Changing a minibinder against a plasmid stabilization system protein

The target is a plasmid stabilization system protein from Oscillospiraceae.

Target sequence: MDYRIRYLPVSRQNLDDILKYFSGFYPGTLLRFVMDQRQCIDNLRTQPLMYSVYADFPVYRHIPVGDYIVFYVVNESNRTVEIHRILNGKQNVQSILDKDIV

Starting binder sequence: MSEAEKLLEELDIEMDEIPYEELQDKILTKALVFLENFKKYKGKPETEEIRNEAEKKFRKIMAEKNKKTEKKKEEVRKRMKEAKKKYKKEQ

A model of the two together, with the target as the first chain:
């Protein structure tokens, strides 16, 4: 019924880096990010297709959370939402995602 | 050991998958503790609003965990009573 949610190791690292970045400057911003990303990703348990396909890399769907973008893939074979990357929208997202595919 | 593997260990997370809900609960808890330790932001209106929202969610999470724990304790008690009855019958 519900989908499982799984962070891939690299996306777990992305999350850790973001949390460390916010913890140095913006304590209230850290907590807002934590709350917002959780709420958005929790929705995927029952609505894995609610967010749009990322046009440049359509294997991914994407969620804007503040200045960051969560990239995920729905794996229907095991009913799992795989969180692949969490990137700042100002980064070279295309270059990073190209490496993941190759 | 890669830098990513070191960071996961530093956050008390093994290379094996950690359940999503456990990860998110740990992150929320650490963020709340971090904010409480940062005195210069204590009492600012926007900070207090998000802190109150996050604490409300944390309390709901803890209440649900307590409810599950009490249900499991009652189930264990029932199993122990049944096993004790079986043992007495077999004597």
């Amino acid at each position: 019924m519900d989908y499982r949610i799984r962070y891939l190791p690299v996306s777990r690292q992305n999350l850790d880096d973001i949390l460390k970045y916010f913890s140095g400057f913006y304590p209230g911003t850290l907590l807002r990010f934590v709350m917002d990303q959780r709420q958005c990703i929790d929705n995927l348990r029952t609505q894995p297709l609610m967010y749009s396909v990322y046009a440049d890399f359509p294997v991914y769907r994407h969620i804007p959370v503040g200045d960051y973008i969560v990239f995920y893939v729905v794996n229907e074979s095991n009913r799992t939402v795989e969180i692949h990357r969490i990137l700042n929208g100002k980064q070279n997202v295309q270059s990073i995602l190209d490496k993941d595919i190759v | 050991m890669s830098e990513a593997e070191k960071l996961l260990e530093e956050l008390d997370i093994e290379m094996d998958e950690i359940p999503y809900e456990e990860l998110q609960d740990k992150i929320l808890t650490k963020a709340l503790v971090f904010l409480e330790n940062f005195k210069k932001y204590k009492g600012k209106p926007e900070t207090e609003e998000i802190r109150n929202e996050a604490e409300k969610k944390f309390r709901k999470i803890m209440a649900e965990k307590n409810k599950k724990t009490e249900k499991k304790k009652e189930e264990v008690r029932k199993r122990m009573k049944e096993a004790k009855k079986k043992y007495k019958k077999e004597q």

All structures and outcomes here come from a structure prediction model, not from measurement, and real binding may differ.

Trial 1. A4E+E17D+I61E scores far below the starting design, which remains the template, the best design so far. The variant cannot be placed reliably on the target, so only the old contacts offer clues. Binder E17 forms a salt bridge with target R6, which the shorter aspartate may struggle to reach. Binder I61 only grazes target R38 and A4 has no steady contact, though new charges there could disturb the binder's own helices.

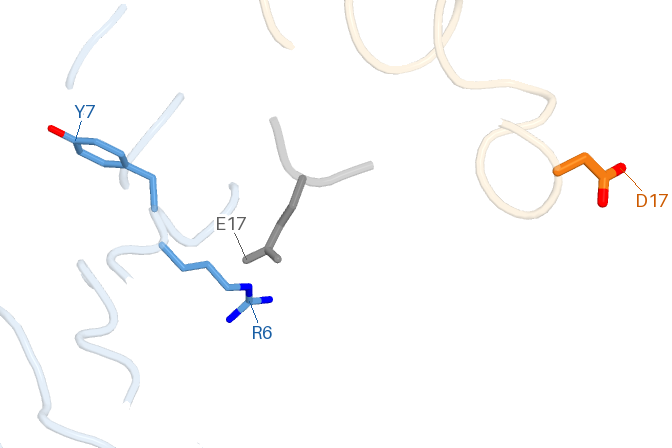
E17D is overlaid on the template's pose near target R6 and Y7, with the old side chain gray, the new one orange and target residues blue. Only one of the repeated predictions is pictured each time, with dashes for its possible hydrogen bonds; a bond that most other predictions lack is treated as absent in the text.

Trial 2. L11F+R51L ranks much lower than the template, with no dependable binding pose. Binder L11, on helix 1, makes no lasting contact with the target, and R51, on helix 2, just brushes target L31. These contacts do not explain so large a drop.

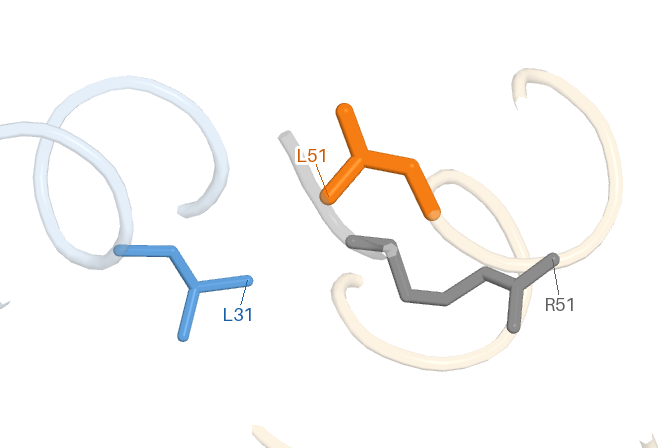
Binder change R51L is shown beside target L31.

Trial 3. E3F+Y20L+F34H is expected to be a far weaker binder, and its placement is uncertain. In the template, binder Y20 lies against target I5, Y7, I41, D42 and R45 and hydrogen bonds to D42. Leucine offers neither the broad ring nor the hydroxyl. Further along helix 1, F34 rests on target S23, P27 and L30, a largely nonpolar patch that may suit histidine poorly. Either change is a likelier cause than E3F, at a position without steady contact.

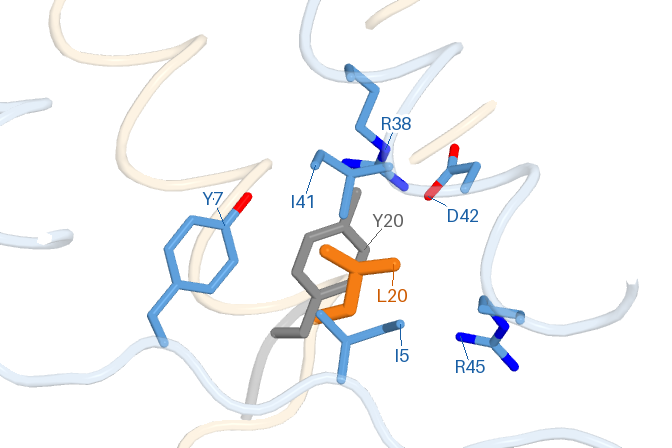
Y20L is shown with target I5, Y7, R38, I41, D42 and R45.

Trial 4. With L23W+L32M+A54S, the design scores far below the template and has no trustworthy pose. Binder L23 sits against target Y7 and R12, where tryptophan may be too bulky. Binder L32 touches target L31, and binder A54 meets target L31 and M35, greasy neighbours that offer little to a serine hydroxyl. The effects of these changes cannot be separated.

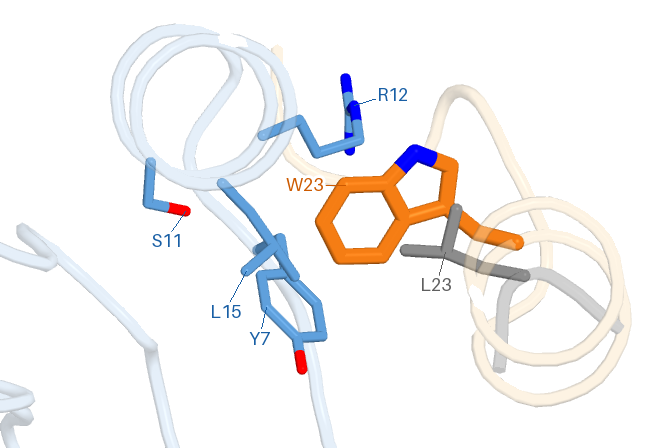
L23W is shown with target Y7, S11, R12 and L15.

Trial 5. Y20F+R51S+I61N ranks lower than the template. Phenylalanine keeps the ring of binder Y20 but lacks the hydroxyl for a hydrogen bond to target D42. The variant finds no reliable pose, so the ring alone may not be enough. However, binder R51 and I61, both marginal contacts, become serine and asparagine, which favor helices less and could unsettle helix 2.

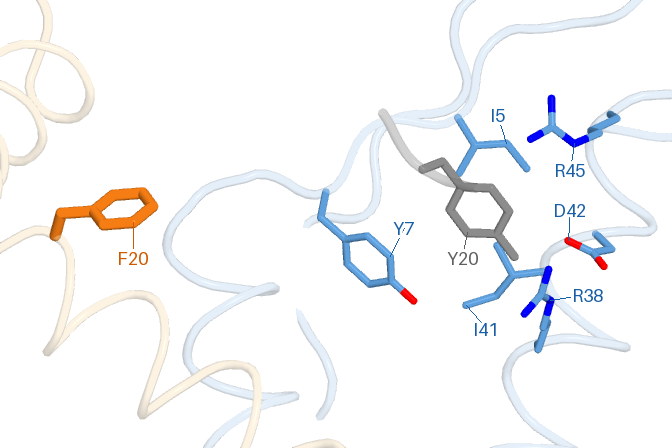
Y20F is overlaid on the template's pose among target I5, Y7, R38, I41, D42 and R45.

Trial 6. A4S+A31W+E53W is expected to bind much more weakly. Binder A31 tucks its methyl group against target L30 and L31, and a tryptophan there could hold the two helices apart. On binder helix 2, E53 touches target M35 and forms a salt bridge with target R32, which tryptophan cannot do. With no credible pose for the variant, both explanations are inferences from the template.

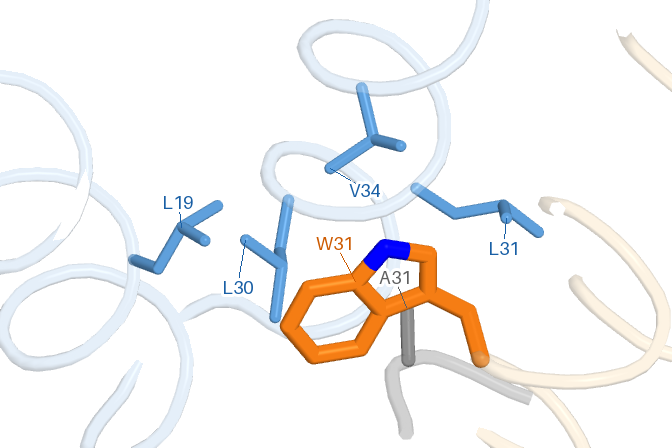
A31W is shown with target L19, L30, L31 and V34.

Trial 7. F34W+I50V scores below the template, and the model is unsure where it sits. Both changes keep the general chemistry but alter the size. The larger ring at binder position 34 may fit less well against target S23, P27 and L30, while valine trims a side chain that reaches target L31, R32 and M35. Shape may matter at either site.

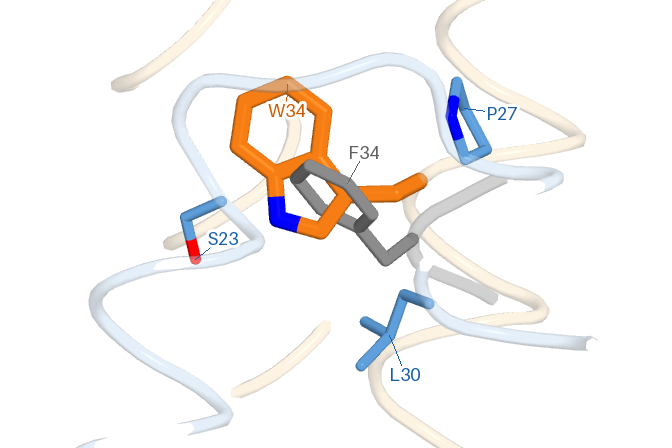
F34W is shown with target S23, P27 and L30.

Trial 8. For I27F+R51M, the prediction is a far weaker binder, without a settled pose. Binder I27 faces a hydrophobic patch made of target L15, L19 and V34. Phenylalanine matches that chemistry, so any trouble here probably comes from its larger, rigid ring. Binder R51 has only a glancing contact with target L31, but its replacement could contribute.

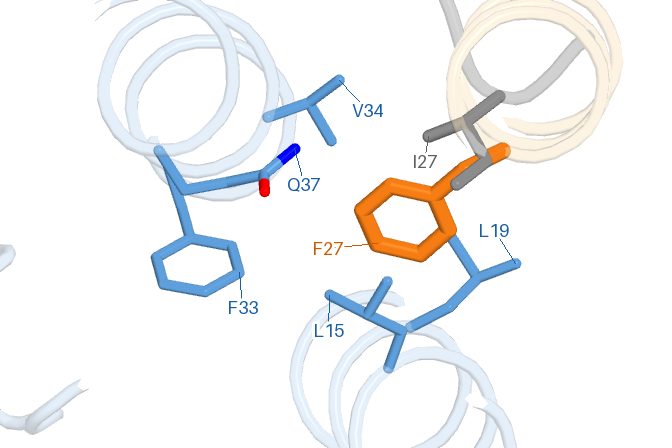
I27F is shown with target L15, L19, F33, V34 and Q37.

Trial 9. L7I+L23A+A31R ranks far lower and yields no convincing complex. L23A removes most of the side chain that meets target Y7 and R12. A31R puts a long, charged residue where a methyl group sits against target L30 and L31, probably a mismatch in both size and polarity. Binder L7 has no steady target contact to lose.

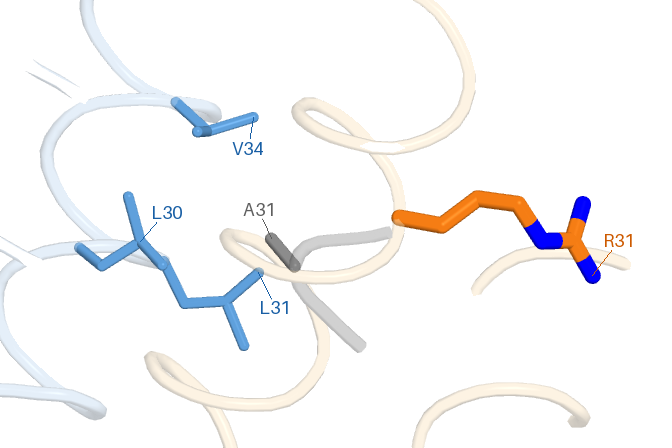
A31R is overlaid on the template's pose beside target L30, L31 and V34.

Trial 10. Y20K+L23A+D25E scores far below the template, and its position on the target is unresolved. Lysine gives up the ring of binder Y20 and would bring a positive charge near target R45, while L23A again shrinks the surface offered to target Y7 and R12. D25E keeps the charge that pairs with target R38, so it looks the mildest change, though it is not tested alone.

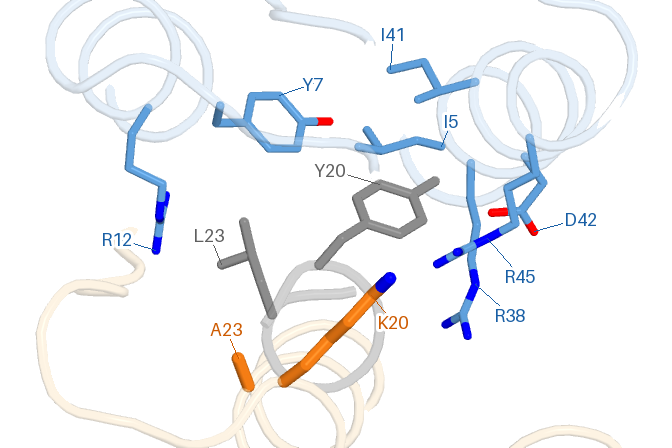
Y20K and L23A are overlaid on the template's pose with target I5, Y7, R12, R38, I41, D42 and R45.

Trial 11. A31V+K57H is expected to be a weaker binder than the template. It does keep a defined pose, with V31 against target L30 and L31 as alanine was. Binder H57 still touches target R38 and replaces a close approach of like charges with a hydrogen bond. Binder M15 also gains contact with target R12, and binder L35 with target L31. These contacts look favorable and do not explain the decline. One possibility is that branched valine is already a little large for position 31.

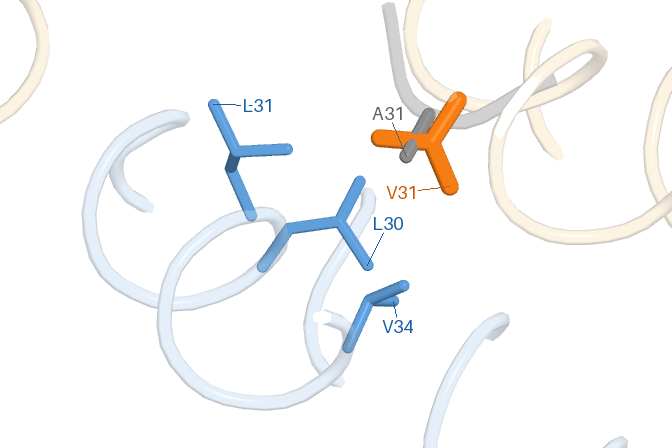
A31V is shown with target L30, L31 and V34.

Trial 12. A4S+A31L ranks much lower, with no reliable placement. Since binder A4 makes no steady target contact, suspicion falls on the leucine facing target L30 and L31. Tryptophan, arginine, valine and leucine at binder position 31 all appear in lower-ranking designs, and the one with valine, the smallest, loses least. That suggests a tight space, although each comes with other changes.

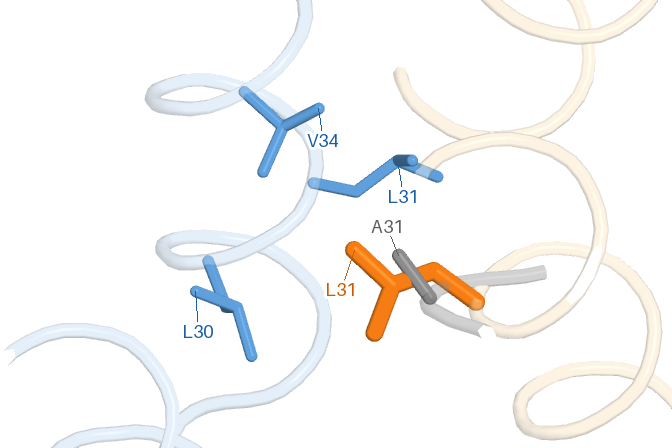
A31L is shown with target L30, L31 and V34.

Trial 13. L7Q+Y20D scores far below the template and cannot be positioned with confidence. Aspartate removes the ring that covers target I5, Y7 and I41, and would set a negative charge beside target D42, the tyrosine's hydrogen bond partner. Binder L7 is not a steady contact, so any effect of L7Q is probably indirect.

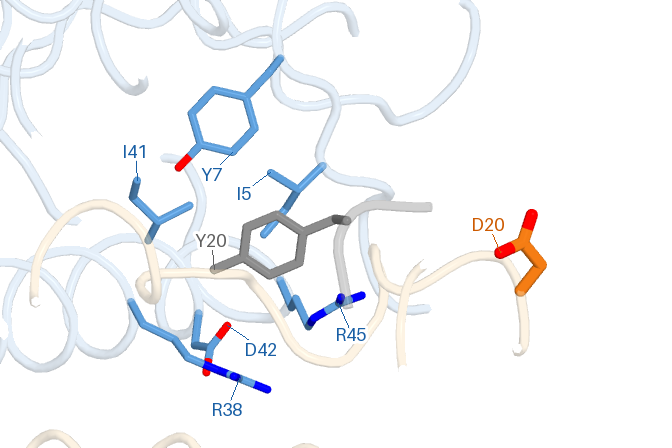
Y20D is overlaid on the template's pose among target I5, Y7, R38, I41, D42 and R45.

Trial 14. I13K+I27A+E46L scores far above the template and takes its place, so all three changes carry forward. Binder A27 still touches target L19 and V34 but no longer reaches L15. Two positions without steady contacts join the interface: K13 lies against target R4, and L46, in the binder's loop, meets target F25. The pose shifts, and binder D12 and D16 gain salt bridges to target R4. In exchange, target R38 loses its salt bridge with binder D25 and its backbone hydrogen bond with binder Q24, and binder F34 leaves target P27. The smaller residue at 27 may let helix 1 settle differently while leucine adds a hydrophobic contact, but no single change can be credited.

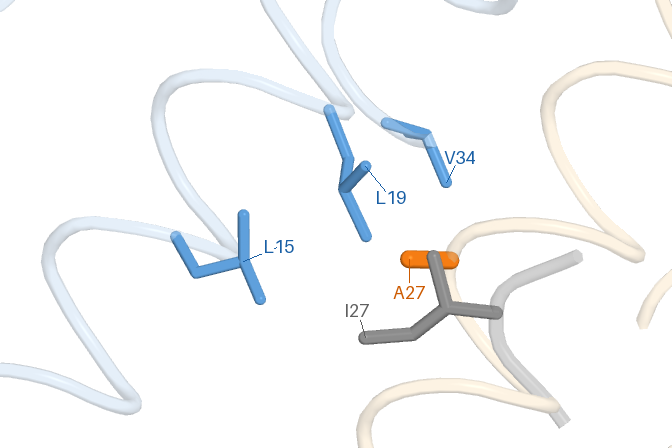
I27A is shown with target L15, L19 and V34.

Trial 15. P19K+F38M ranks higher than the template, and both changes are kept in the new one. Binder M38 rests on target P27, as phenylalanine did. Binder P19 only skims target R12, and K19 makes no steady contact. Elsewhere, binder D12 adds a salt bridge to target R6, and binder F34 gains target G24 and recovers P27. Removing a proline may regularize helix 1, and flexible methionine may give F34 room to settle, but the trial cannot distinguish these ideas.

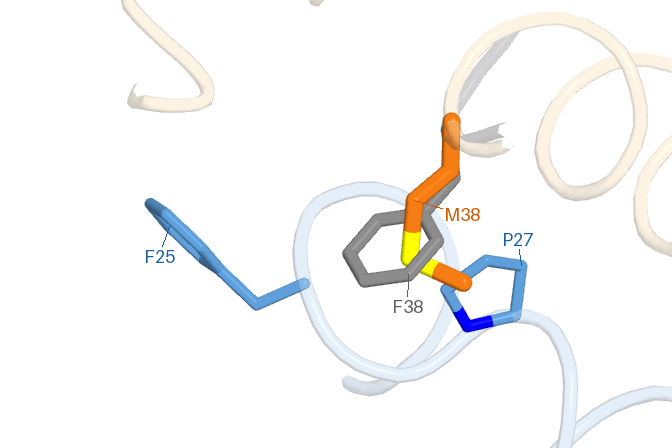
F38M is shown with target F25 and P27.

Trial 16. D12Y+Q24E+A27Y is expected to be a far weaker binder, so the template stands. Binder Y12 loses the salt bridges to target R4 and R6 and only grazes R4. Binder E24 keeps glutamine's hydrogen bonds to target Y7 and Q37 and its contact with R38. Binder Y27 reaches target L15, D16, L19 and V34, hydrogen bonding to D16 and the backbone of target R12. Yet binder Y20, L23 and K30 lose their packing against target D42, L15 and L19, respectively. The large ring may gain its contacts at its neighbours' expense, and the lost charge pairing may matter as much.

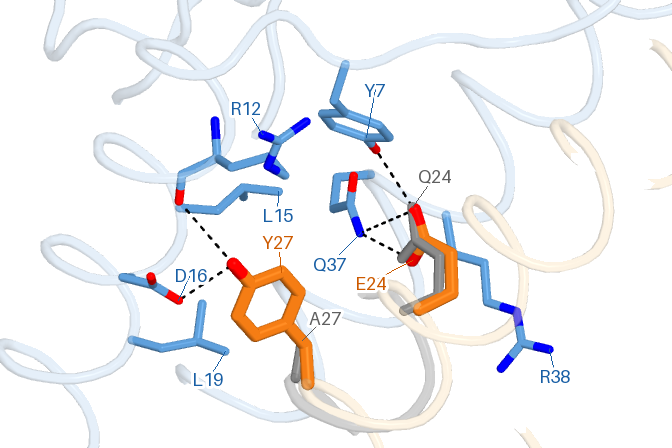
A27Y and Q24E are shown with target Y7, R12, L15, D16, L19, Q37 and R38.

The best design overall comes from trial 15 and carries I13K+P19K+I27A+F38M+E46L. It ranks far higher than the start, and its interface is predicted with confidence.

Final binder sequence: MSEAEKLLEELDKEMDEIKYEELQDKALTKALVFLENMKKYKGKPLTEEIRNEAEKKFRKIMAEKNKKTEKKKEEVRKRMKEAKKKYKKEQ

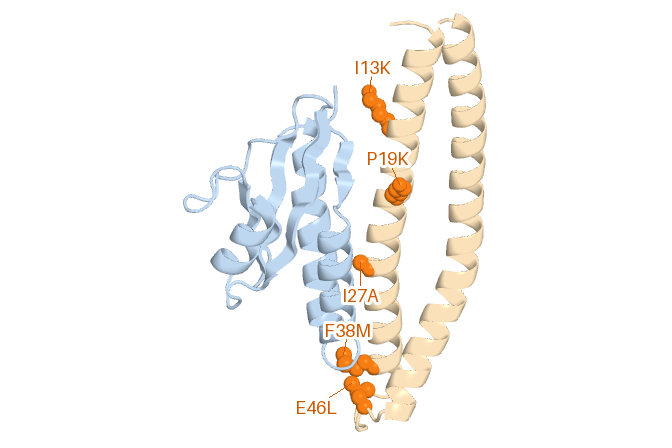
The final complex is shown with the target pale blue, the binder pale orange and the side chains that differ from the start as orange spheres.

Against this target, the predictions favor a long helix with acidic residues toward one end and hydrophobic ones toward the other. Binder D12 and D16 pair with target R4 and R6, with binder K13 also lying against R4. In the final pose, binder E17 pairs with target R45, binder E21 with target R38, and binder K26 with target D16. Mid-helix, the favored residues are tyrosine at 20, covering target I5, Y7 and I41 and bonding to D42, leucine at 23 against target Y7, R12 and L15, and glutamine at 24, bonding to target Y7 and Q37.

Where the helix crosses target L19, V34, L30 and L31, the predictions favor alanine at binder positions 27 and 31. Beyond that, binder F34, L35 and M38 gather around target P27, while binder L46 and R51 meet target F25. Because every trial combines changes, these preferences are inferred. The predictions argue against replacing Y20 or F34, resizing L23, removing the acid at 12, or putting bulky side chains at 27 or 31, even when the extra bulk adds contacts.